# Designing a minibinder against an Alcanivorax SRPBCC family protein

The starting design is a helical minibinder of 91 residues, set against an SRPBCC family protein from Alcanivorax. All structures here are models, and each outcome comes from a computed assessment of the interface, not from a measured affinity.

Target sequence: MAVIFVEQQFTQSADTVWQRIRDFSDLSWLPGVTGCSVEGEGVGAVRTVSTADGGQVVEALTSLNDQSLSFGYRILKAPGVREETHYQAYVEVKPADSGCTVTWQASFNGGNAPQDKIEKARLGAEQMYRICLANLARLLD

Starting binder: SNARELLEAIAVYGRLYGFDLGENEEAAKRLIKLIEKAEKGEISEEIKKLLKELKEILKKIEKNKKDKKKVKEYEEKFEKVIEELIKELEQ

The predicted pose of the binder on its target:
């Protein structure tokens, strides 16, 4: 089981950040998204995300909590993701004395892949989340 | 999508796939097309230089797919150029 954990501090309030990211159908805060369609509402909704590289990612919402300012999702289909991968993610906005902190954590099963390939995939996802959170901060500024 | 968004997408997908480009031909081809889109926008001369480097490395990886030592060398160079691109975007 590979684990990713990224966090970033924001000068904006937790509510400001949460309102920007809570909409499962609005991925305009992620770099390189060219389209998004959603089937269903709330937990169990499935979004199909088109990316600028011509790829596609399909994700299901697994939790959404406006009191804890958090949501979870799992990847159903993406390049390099198989059924046994079980890629799951969880995003949380934590209020702070000045602004807030956003955490983005995920896990996946590397299966029988070599450990060095699994670690590189984990680091790649970690760096992707850092880029995405930096972009979010720029958009809110 | 403006030039900034294309450059950020190149950085994101370069980080995501850059370590395994020799085994992911589709990602390499998609990255080349994304880079070519970004080259048409208003970008600094430093960024143009970095994009040209990335594209050349991707083409060399494609041409040398059967030579694992060369591919690994080019993947490492690709990752370093992606780091430079990210630093330029933070300015």
């Amino acid at each position: 089981m590979a684990v990713i954990f990224v966090e970033q501090q924001f000068t904006q309030s937790a509510d400001t950040v949460w309102q920007r990211i809570r909409d499962f159908s609005d991925l305009s805060w992620l770099p390189g998204v060219t389209g998004c369609s959603v089937e269903g509402e709330g937990v169990g909704a499935v979004r199909t995300v088109s990316t600028a590289d011509g790829g596609q990612v399909v994700e299901a919402l697994t939790s959404l909590n406006d009191q804890s300012l958090s949501f979870g999702y799992r990847i159903l289909k993406a390049p390099g993701v198989r059924e046994e991968t079980h890629y799951q993610a969880y995003v949380e906005v934590k209020p702070a004395d000045s602004g807030c902190t956003v955490t983005w954590q995920a896990s996946f099963n590397g299966g029988n892949a070599p450990q060095d390939k699994i670690e590189k995939a984990r680091l790649g996802a970690e760096q992707m989340y850092r880029i995405c959170l930096a972009n979010l901060a720029r958009l809110l500024d | 999508s403006n030039a900034r968004e294309l450059l950020e997408a190149i950085a994101v997908y370069g980080r995501l796939y850059g370590f395994d480009l020799g085994e992911n031909e589709e990602a390499a081809k998609r990255l080349i097309k994304l880079i070519e889109k970004a080259e048409k926008g208003e970008i600094s001369e430093e960024i143009k230089k970095l994009l040209k480097e990335l594209k050349e490395i991707l083409k060399k990886i494609e041409k040398n797919k059967k030579d694992k030592k060369k591919v690994k060398e080019y993947e490492e160079k690709f990752e370093k150029v992606i780091e430079e691109l990210i630093k330029e975007l933070e300015q």

The binder's first helix lies across the target. Its V12 rests on the target's M128 and I131, R15 on Q127, Y13 on T51 and D53, and Y17 on P79. Binder E8 touches the target's P31 and forms a salt bridge with R138, which also has the binder's like-charged R4 nearby.

In the following loop, binder F19 lies against the target's K120 and A121, and binder D20 pairs with K117. From the second helix, R30 and L34 reach the target's D53 and A52, respectively. All replacements below are in the binder, and each mutant is made from the running best and compared with it.

## 1. Positions 9 and 19

Note on A to G at position 9 with F to G at position 19: the pair weakens predicted affinity for the target.

Binder A9, in the first helix, only grazes the target's G32, while F19 covers the target's K120 and A121. The mutant has no reliable modelled pose, so its contacts cannot be read. Glycine tends to destabilize a helix at one site and removes an aromatic ring at the other, and either could be responsible. The starting design remains the running best.

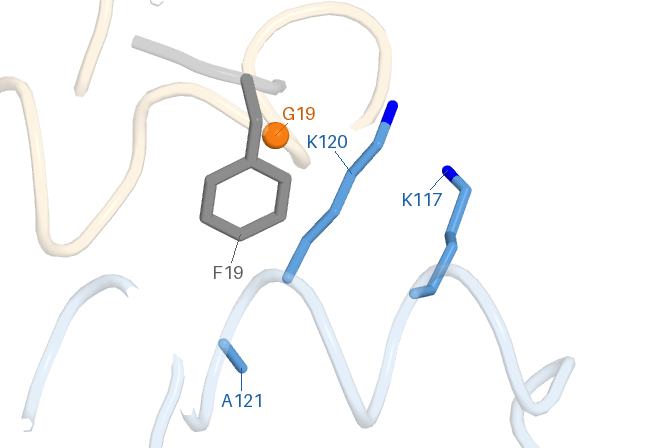
F to G at binder position 19 beside the target's K117, K120 and A121, with the old side chain in gray, the new one in orange and target residues in blue. These views use one predicted model apiece and draw its polar contacts as dashes; the description keeps to bonds found in a majority of the models.

## 2. Positions 15 and 19

R to H at position 15 with F to E at position 19, versus the running best: the predicted binding advantage goes to the running best.

Binder R15 originally leans on the target's Q127. Histidine has less reach, and glutamate at 19 offers charge in place of a broad nonpolar face. Again the binder cannot be placed with confidence. Both mutants lacking F19 fare worse, which suggests that the ring is useful, although each carries a second replacement. Neither change is kept.

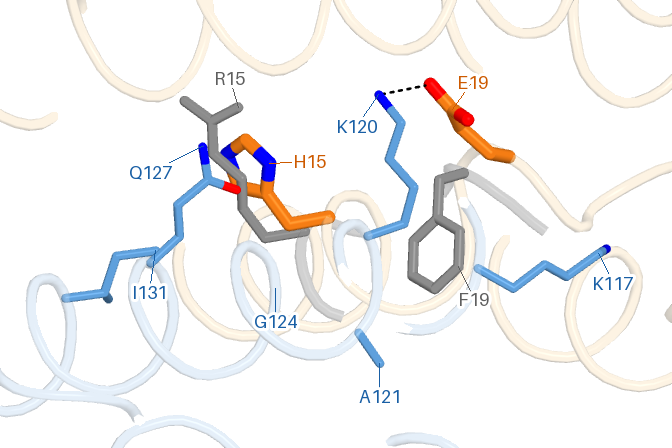
F to E at position 19 and R to H at position 15, with the target's K117, K120, A121, G124, Q127 and I131.

## 3. Position 13

Where Y to I at position 13 is made, this binder's predicted affinity climbs sharply.

The tyrosine, in the first helix, touches the target's T51 and D53. Isoleucine keeps both and adds A52 between them. Nearby, binder L16 gains contact with the target's V57 and P79, and binder Y17 hydrogen bonds to D53. Binder F19 loses the target's A121, and D20 loses its salt bridge with K117.

A compact, branched side chain probably fits this stretch better than a long ring, letting the helix settle differently. This single replacement accounts for the gain, and the mutant becomes the running best.

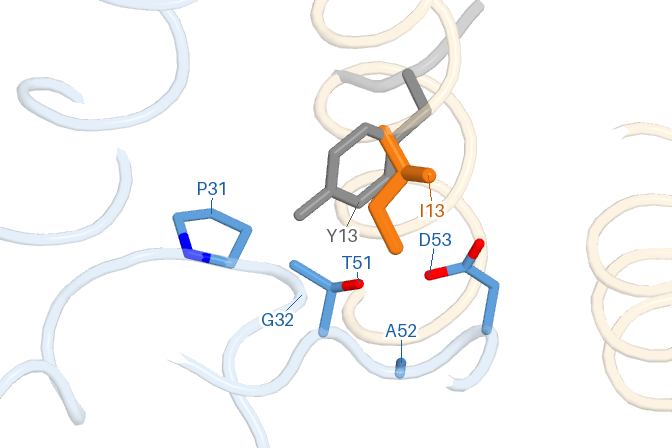
Y to I at position 13, with the target's P31, G32, T51, A52 and D53.

## 4. Position 76

Annotation for the binder: E to V at position 76 is expected to make it bind the target worse.

Binder E76, in the fourth helix, forms a salt bridge with the target's K120. Valine is short and uncharged, and holds no lasting contact with the target. The lost charge pair is the likely cause, though valine's poorer fit to helical backbones may contribute. E76 stays.

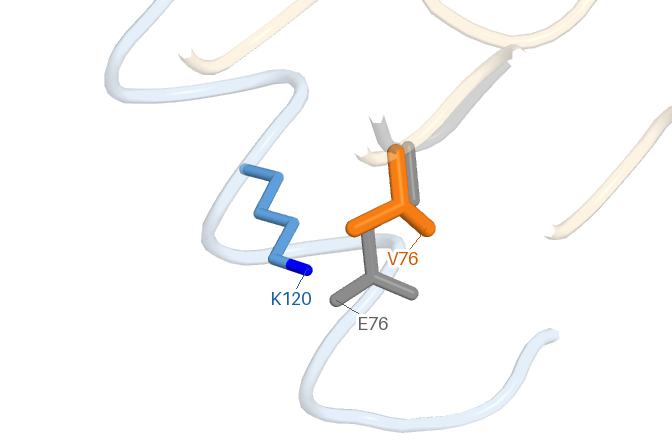
E to V at position 76, with the target's K120.

## 5. Positions 8 and 17

Binding is modelled for E to Q at position 8 with Y to E at position 17, and the combination hurts it badly.

In the running best, binder E8 touches the target's P31 and I131 and pairs with R138. Binder Y17 lies against the target's D53 and P79 and hydrogen bonds to D53. The mutant yields no dependable pose. Glutamine gives up a charge pair, while glutamate at 17 removes a ring and could bring negative charge close to the target's D53. Their shares cannot be separated, and both are dropped.

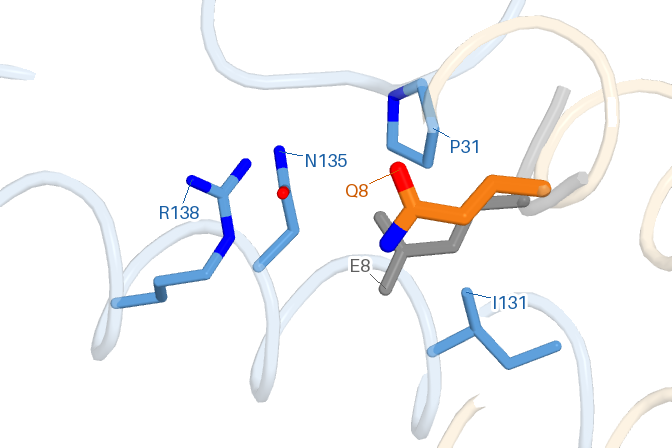
E to Q at position 8, with the target's P31, I131, N135 and R138.

## 6. Positions 8 and 15

The mutant with E to L at position 8 and R to S at position 15 should, by prediction, bind the target more avidly than the running best.

Leucine at 8 keeps contact with the target's P31 but gives up I131 and the salt bridge to R138. Serine at 15 preserves arginine's hydrogen bond to the target's Q127, without its contacts to G124 and M128. Binder L16 moves onto the target's M128 and off V57, F19 regains A121, and D20 pairs with K117 again. Binder I13 loses the target's T51 and A52.

Leucine plausibly suits the nonpolar proline ring, and serine supplies a hydrogen bond with little bulk, but neither can be credited alone. The bridge to R138 is evidently dispensable in this combination. Both replacements enter the running best.

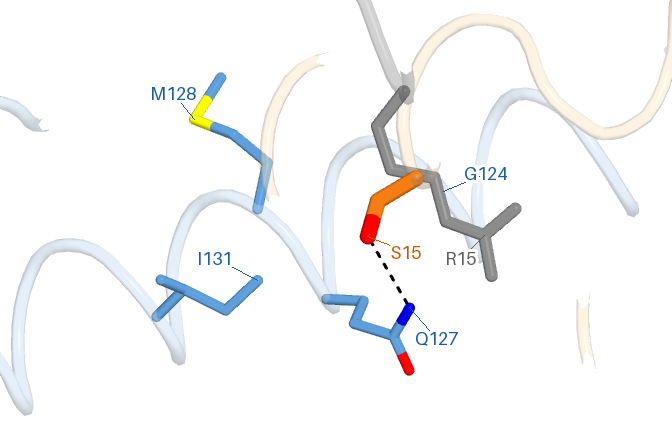
R to S at position 15, with the target's G124, Q127, M128 and I131.

## 7. Position 37

Note on K to M at position 37: it leaves predicted affinity about as it is.

Neither lysine nor methionine at this second-helix site holds a steady contact with the target, so removing the charge has little to act on. The running best keeps K37.

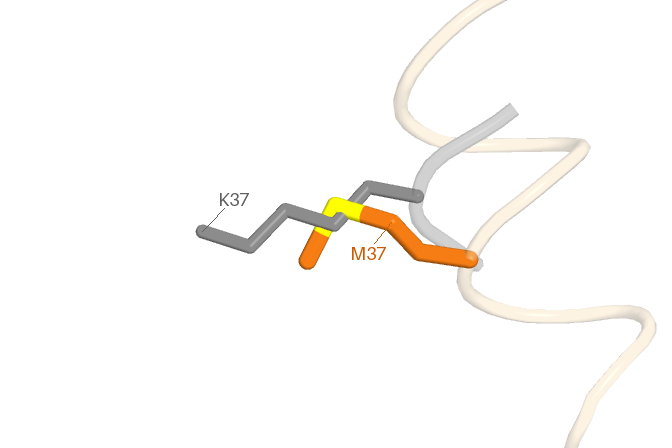
K to M at position 37, with no target residue near enough to be drawn.

## 8. Positions 30 and 86

R to Y at position 30 with I to T at position 86, versus the running best: the running best has a large predicted advantage.

Binder R30 rests on the target's D53. Tyrosine touches both D53 and G54 but cannot complement the aspartate's charge. In the fourth helix, I86 contacts the target's Q127 and I131, whereas the smaller, more polar threonine reaches only I131. Binder I13 recovers the target's A52.

Lost charge attraction, reduced nonpolar contact or both may explain the drop, which the added contacts do not offset. Neither replacement is kept.

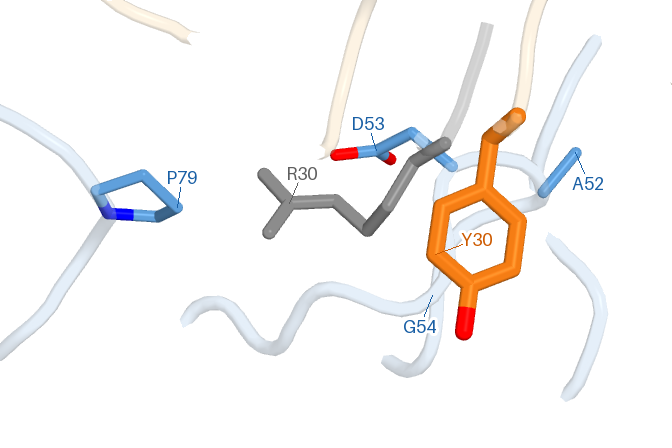
R to Y at position 30, with the target's A52, D53, G54 and P79.

## 9. Position 20

Where D to F at position 20 is made, predicted affinity is essentially preserved.

This loop residue trades a salt bridge with the target's K117 for contact with P79. Binder Y17 gains a hydrogen bond to the target's D53, while R4 loses contact with R138 and F19 with K117. The gains and losses seem to cancel, and D20 is retained.

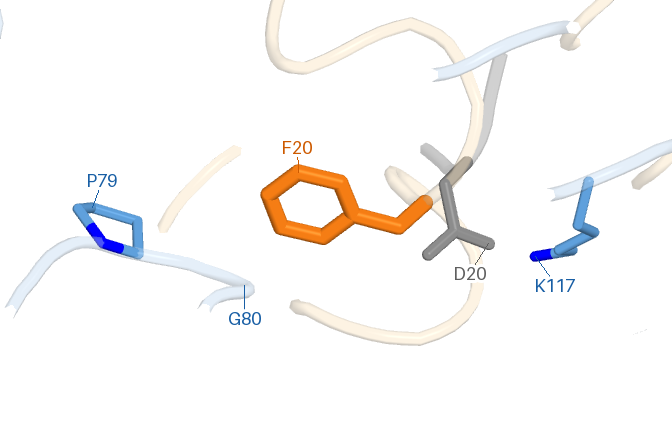
D to F at position 20, with the target's P79, G80 and K117.

## 10. Positions 72 and 79

Annotation for the binder: K to H at position 72 with E to D at position 79 is expected to make little difference to binding.

Both sites are in the fourth helix. Binder K72 only brushes the target's D116, whereas histidine hydrogen bonds to K120. Binder E79 has a salt bridge with that same lysine, which the shorter aspartate loses. Binder R30 also gains the target's G54, and R4 leaves R138. One polar contact to K120 may be standing in for another. The running best is unchanged.

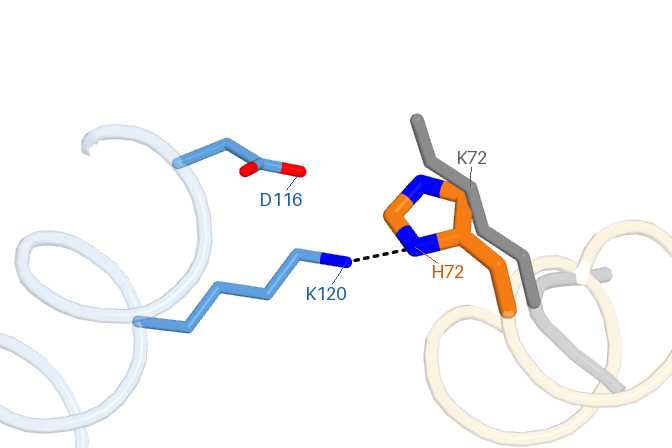
K to H at position 72, with the target's D116 and K120.

## 11. Positions 8 and 82

Binding is modelled for L to Q at position 8 with I to T at position 82, and the pair hurts it.

Glutamine still touches the target's P31 and adds a hydrogen bond to N135. Binder I82, in the fourth helix, has marginal contact with the target's Q127, and threonine has none that persists. Binder V12 also loses the target's P31, and S15 loses its hydrogen bond to Q127.

Both replacements make nonpolar residues polar, which could loosen the interface or the binder's own helical packing. Both are discarded.

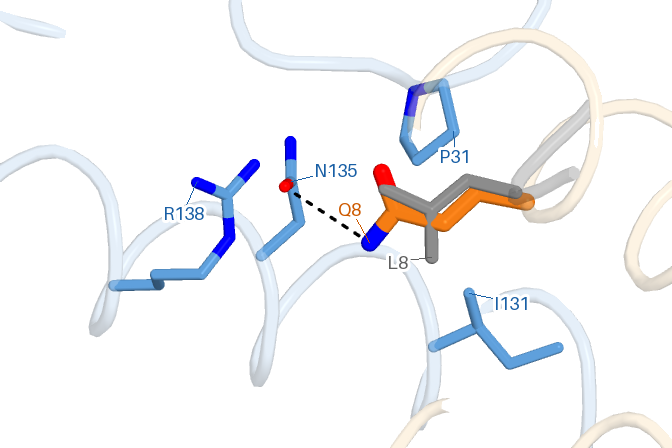
L to Q at position 8, with the target's P31, I131, N135 and R138.

## 12. Positions 4 and 9

The mutant with R to K at position 4 and A to R at position 9 is predicted to bind less avidly than the running best.

Lysine at 4 still places positive charge against the target's R138. Binder A9 lightly touches the target's P31, G32 and A52, and arginine presses more fully on the latter two. Binder Y17 shifts from the target's P79 to D53, forming a hydrogen bond, and L34 loses A52. A long side chain at 9 may crowd these loops, although its effect is not isolated. R4 and A9 stay.

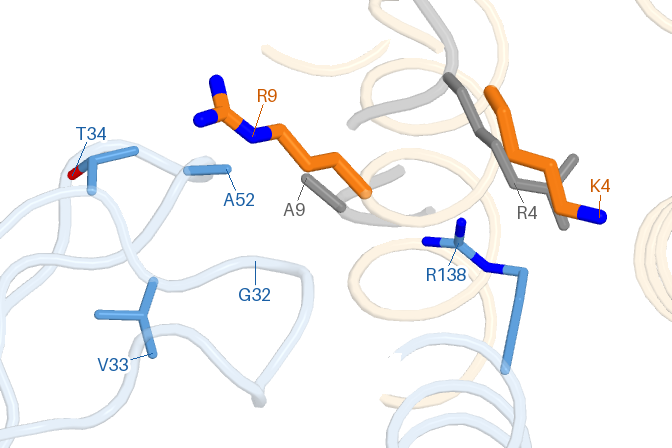
A to R at position 9 and R to K at position 4, with the target's G32, V33, T34, A52 and R138.

## 13. Positions 16 and 83

Note on L to A at position 16 with E to K at position 83: the pair improves predicted affinity.

Binder L16, in the first helix, lies on the target's A125 and M128, while alanine only skims G124 and M128. Position 83, in the fourth helix, hardly reaches the target's Q127 with either charge. Binder S15 gains the target's M128, R30 gains G54 and L34 gains D53, while E79 loses its bridge to K120.

Less bulk at 16 may let neighbouring residues approach more closely. The charge reversal could also matter, though its contacts do not show how. Both replacements join the running best.

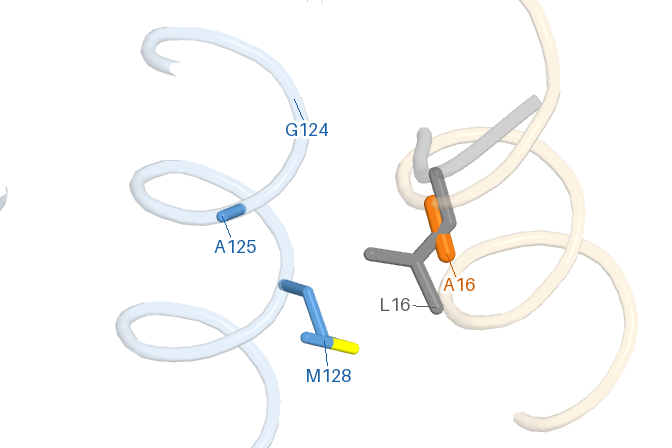
L to A at position 16, with the target's G124, A125 and M128.

## 14. Positions 8 and 23

L to D at position 8 with E to W at position 23, versus the running best: predicted binding strongly favors the running best.

Aspartate touches the target's P31 and restores a salt bridge with R138. In the loop, binder E23 is just within reach of the target's K117, while tryptophan finds no steady partner. Binder S15 shifts its packing from the target's Q127 and M128 to G124, and Y17 loses P79. Binder F19 picks up the target's Y87, and E79 touches K120.

The restored bridge does not rescue this pair. Aspartate is a poor helix former and may disturb the first helix, but the tryptophan could also be responsible. Neither is kept.

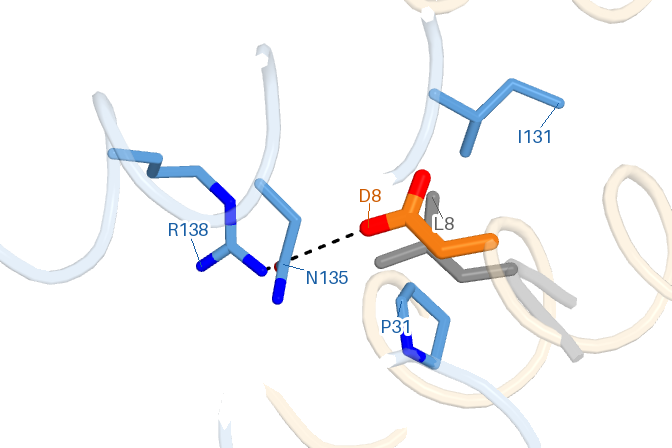
L to D at position 8, with the target's P31, I131, N135 and R138.

## 15. Position 37

Where K to M at position 37 is made in the present running best, predicted affinity holds roughly level.

As before, neither side chain engages the target steadily, so the changes at 16 and 83 have not brought this site into play. K37 remains.

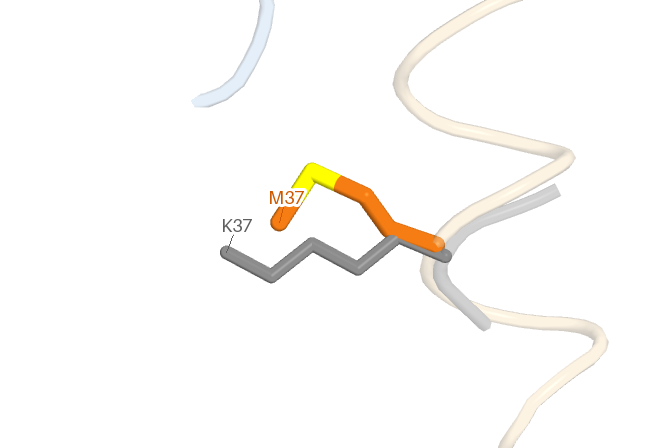
K to M at position 37, with no target residue in drawing range.

## 16. Position 12

Annotation for the binder: with V to A at position 12, it is expected to bind about the same.

Binder V12 sits against the target's P31, M128 and I131, and alanine only grazes the same residues. Binder D20 gains some packing against the target's K117. The contacts do not readily explain why thinning this nonpolar patch costs so little. The running best keeps V12.

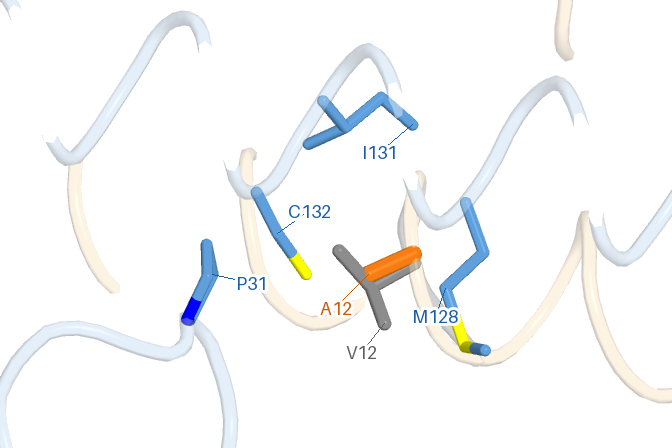
V to A at position 12, with the target's P31, M128, I131 and C132.

## The best design and what the target favors

The best design carries E to L at position 8, Y to I at position 13, R to S at position 15, L to A at position 16 and E to K at position 83. It is predicted to bind far better than the starting design, and its modelled interface is confident.

Final binder: SNARELLLAIAVIGSAYGFDLGENEEAAKRLIKLIEKAEKGEISEEIKKLLKELKEILKKIEKNKKDKKKVKEYEEKFEKVIKELIKELEQ

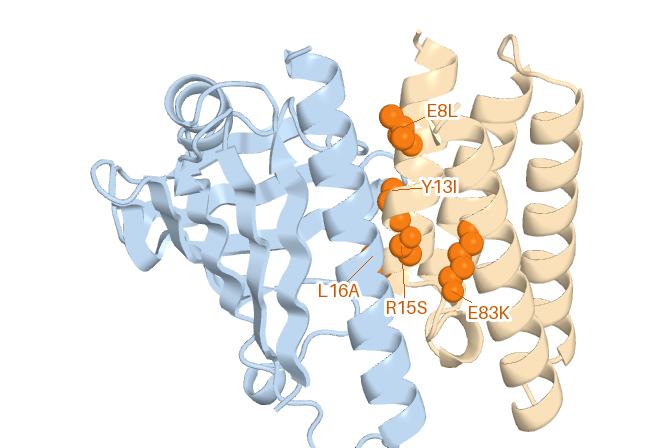
The final complex, with the target in pale blue, the binder in pale orange and side chains that differ from the start as orange spheres.

The predictions favor modest side chains along the binder's first helix. The clearest case is isoleucine over tyrosine at 13, beside the target's D53. Leucine at 8 on the target's P31, serine at 15 bonded to Q127 and alanine at 16 near M128 are also favored, though each arrives with another replacement. Position 12 accepts valine or alanine.

Around that helix, the predictions favor keeping binder E76 paired with the target's K120. Paired replacements give less direct support for Y17 on the target's P79, F19 on K117, K120 and A121, and I86 on Q127 and I131. The same holds for binder R30, which forms a salt bridge with the target's D53 in the final model. Binder positions 20 and 37 tolerate the alternatives tried.

The combinations to avoid, by prediction, are those that remove the rings at 17 or 19, put glycine or arginine at 9, swap leucine at 8 for a polar residue, or put threonine at 82 or 86. An extra hydrogen bond or salt bridge at position 8 is not enough to offset the accompanying losses.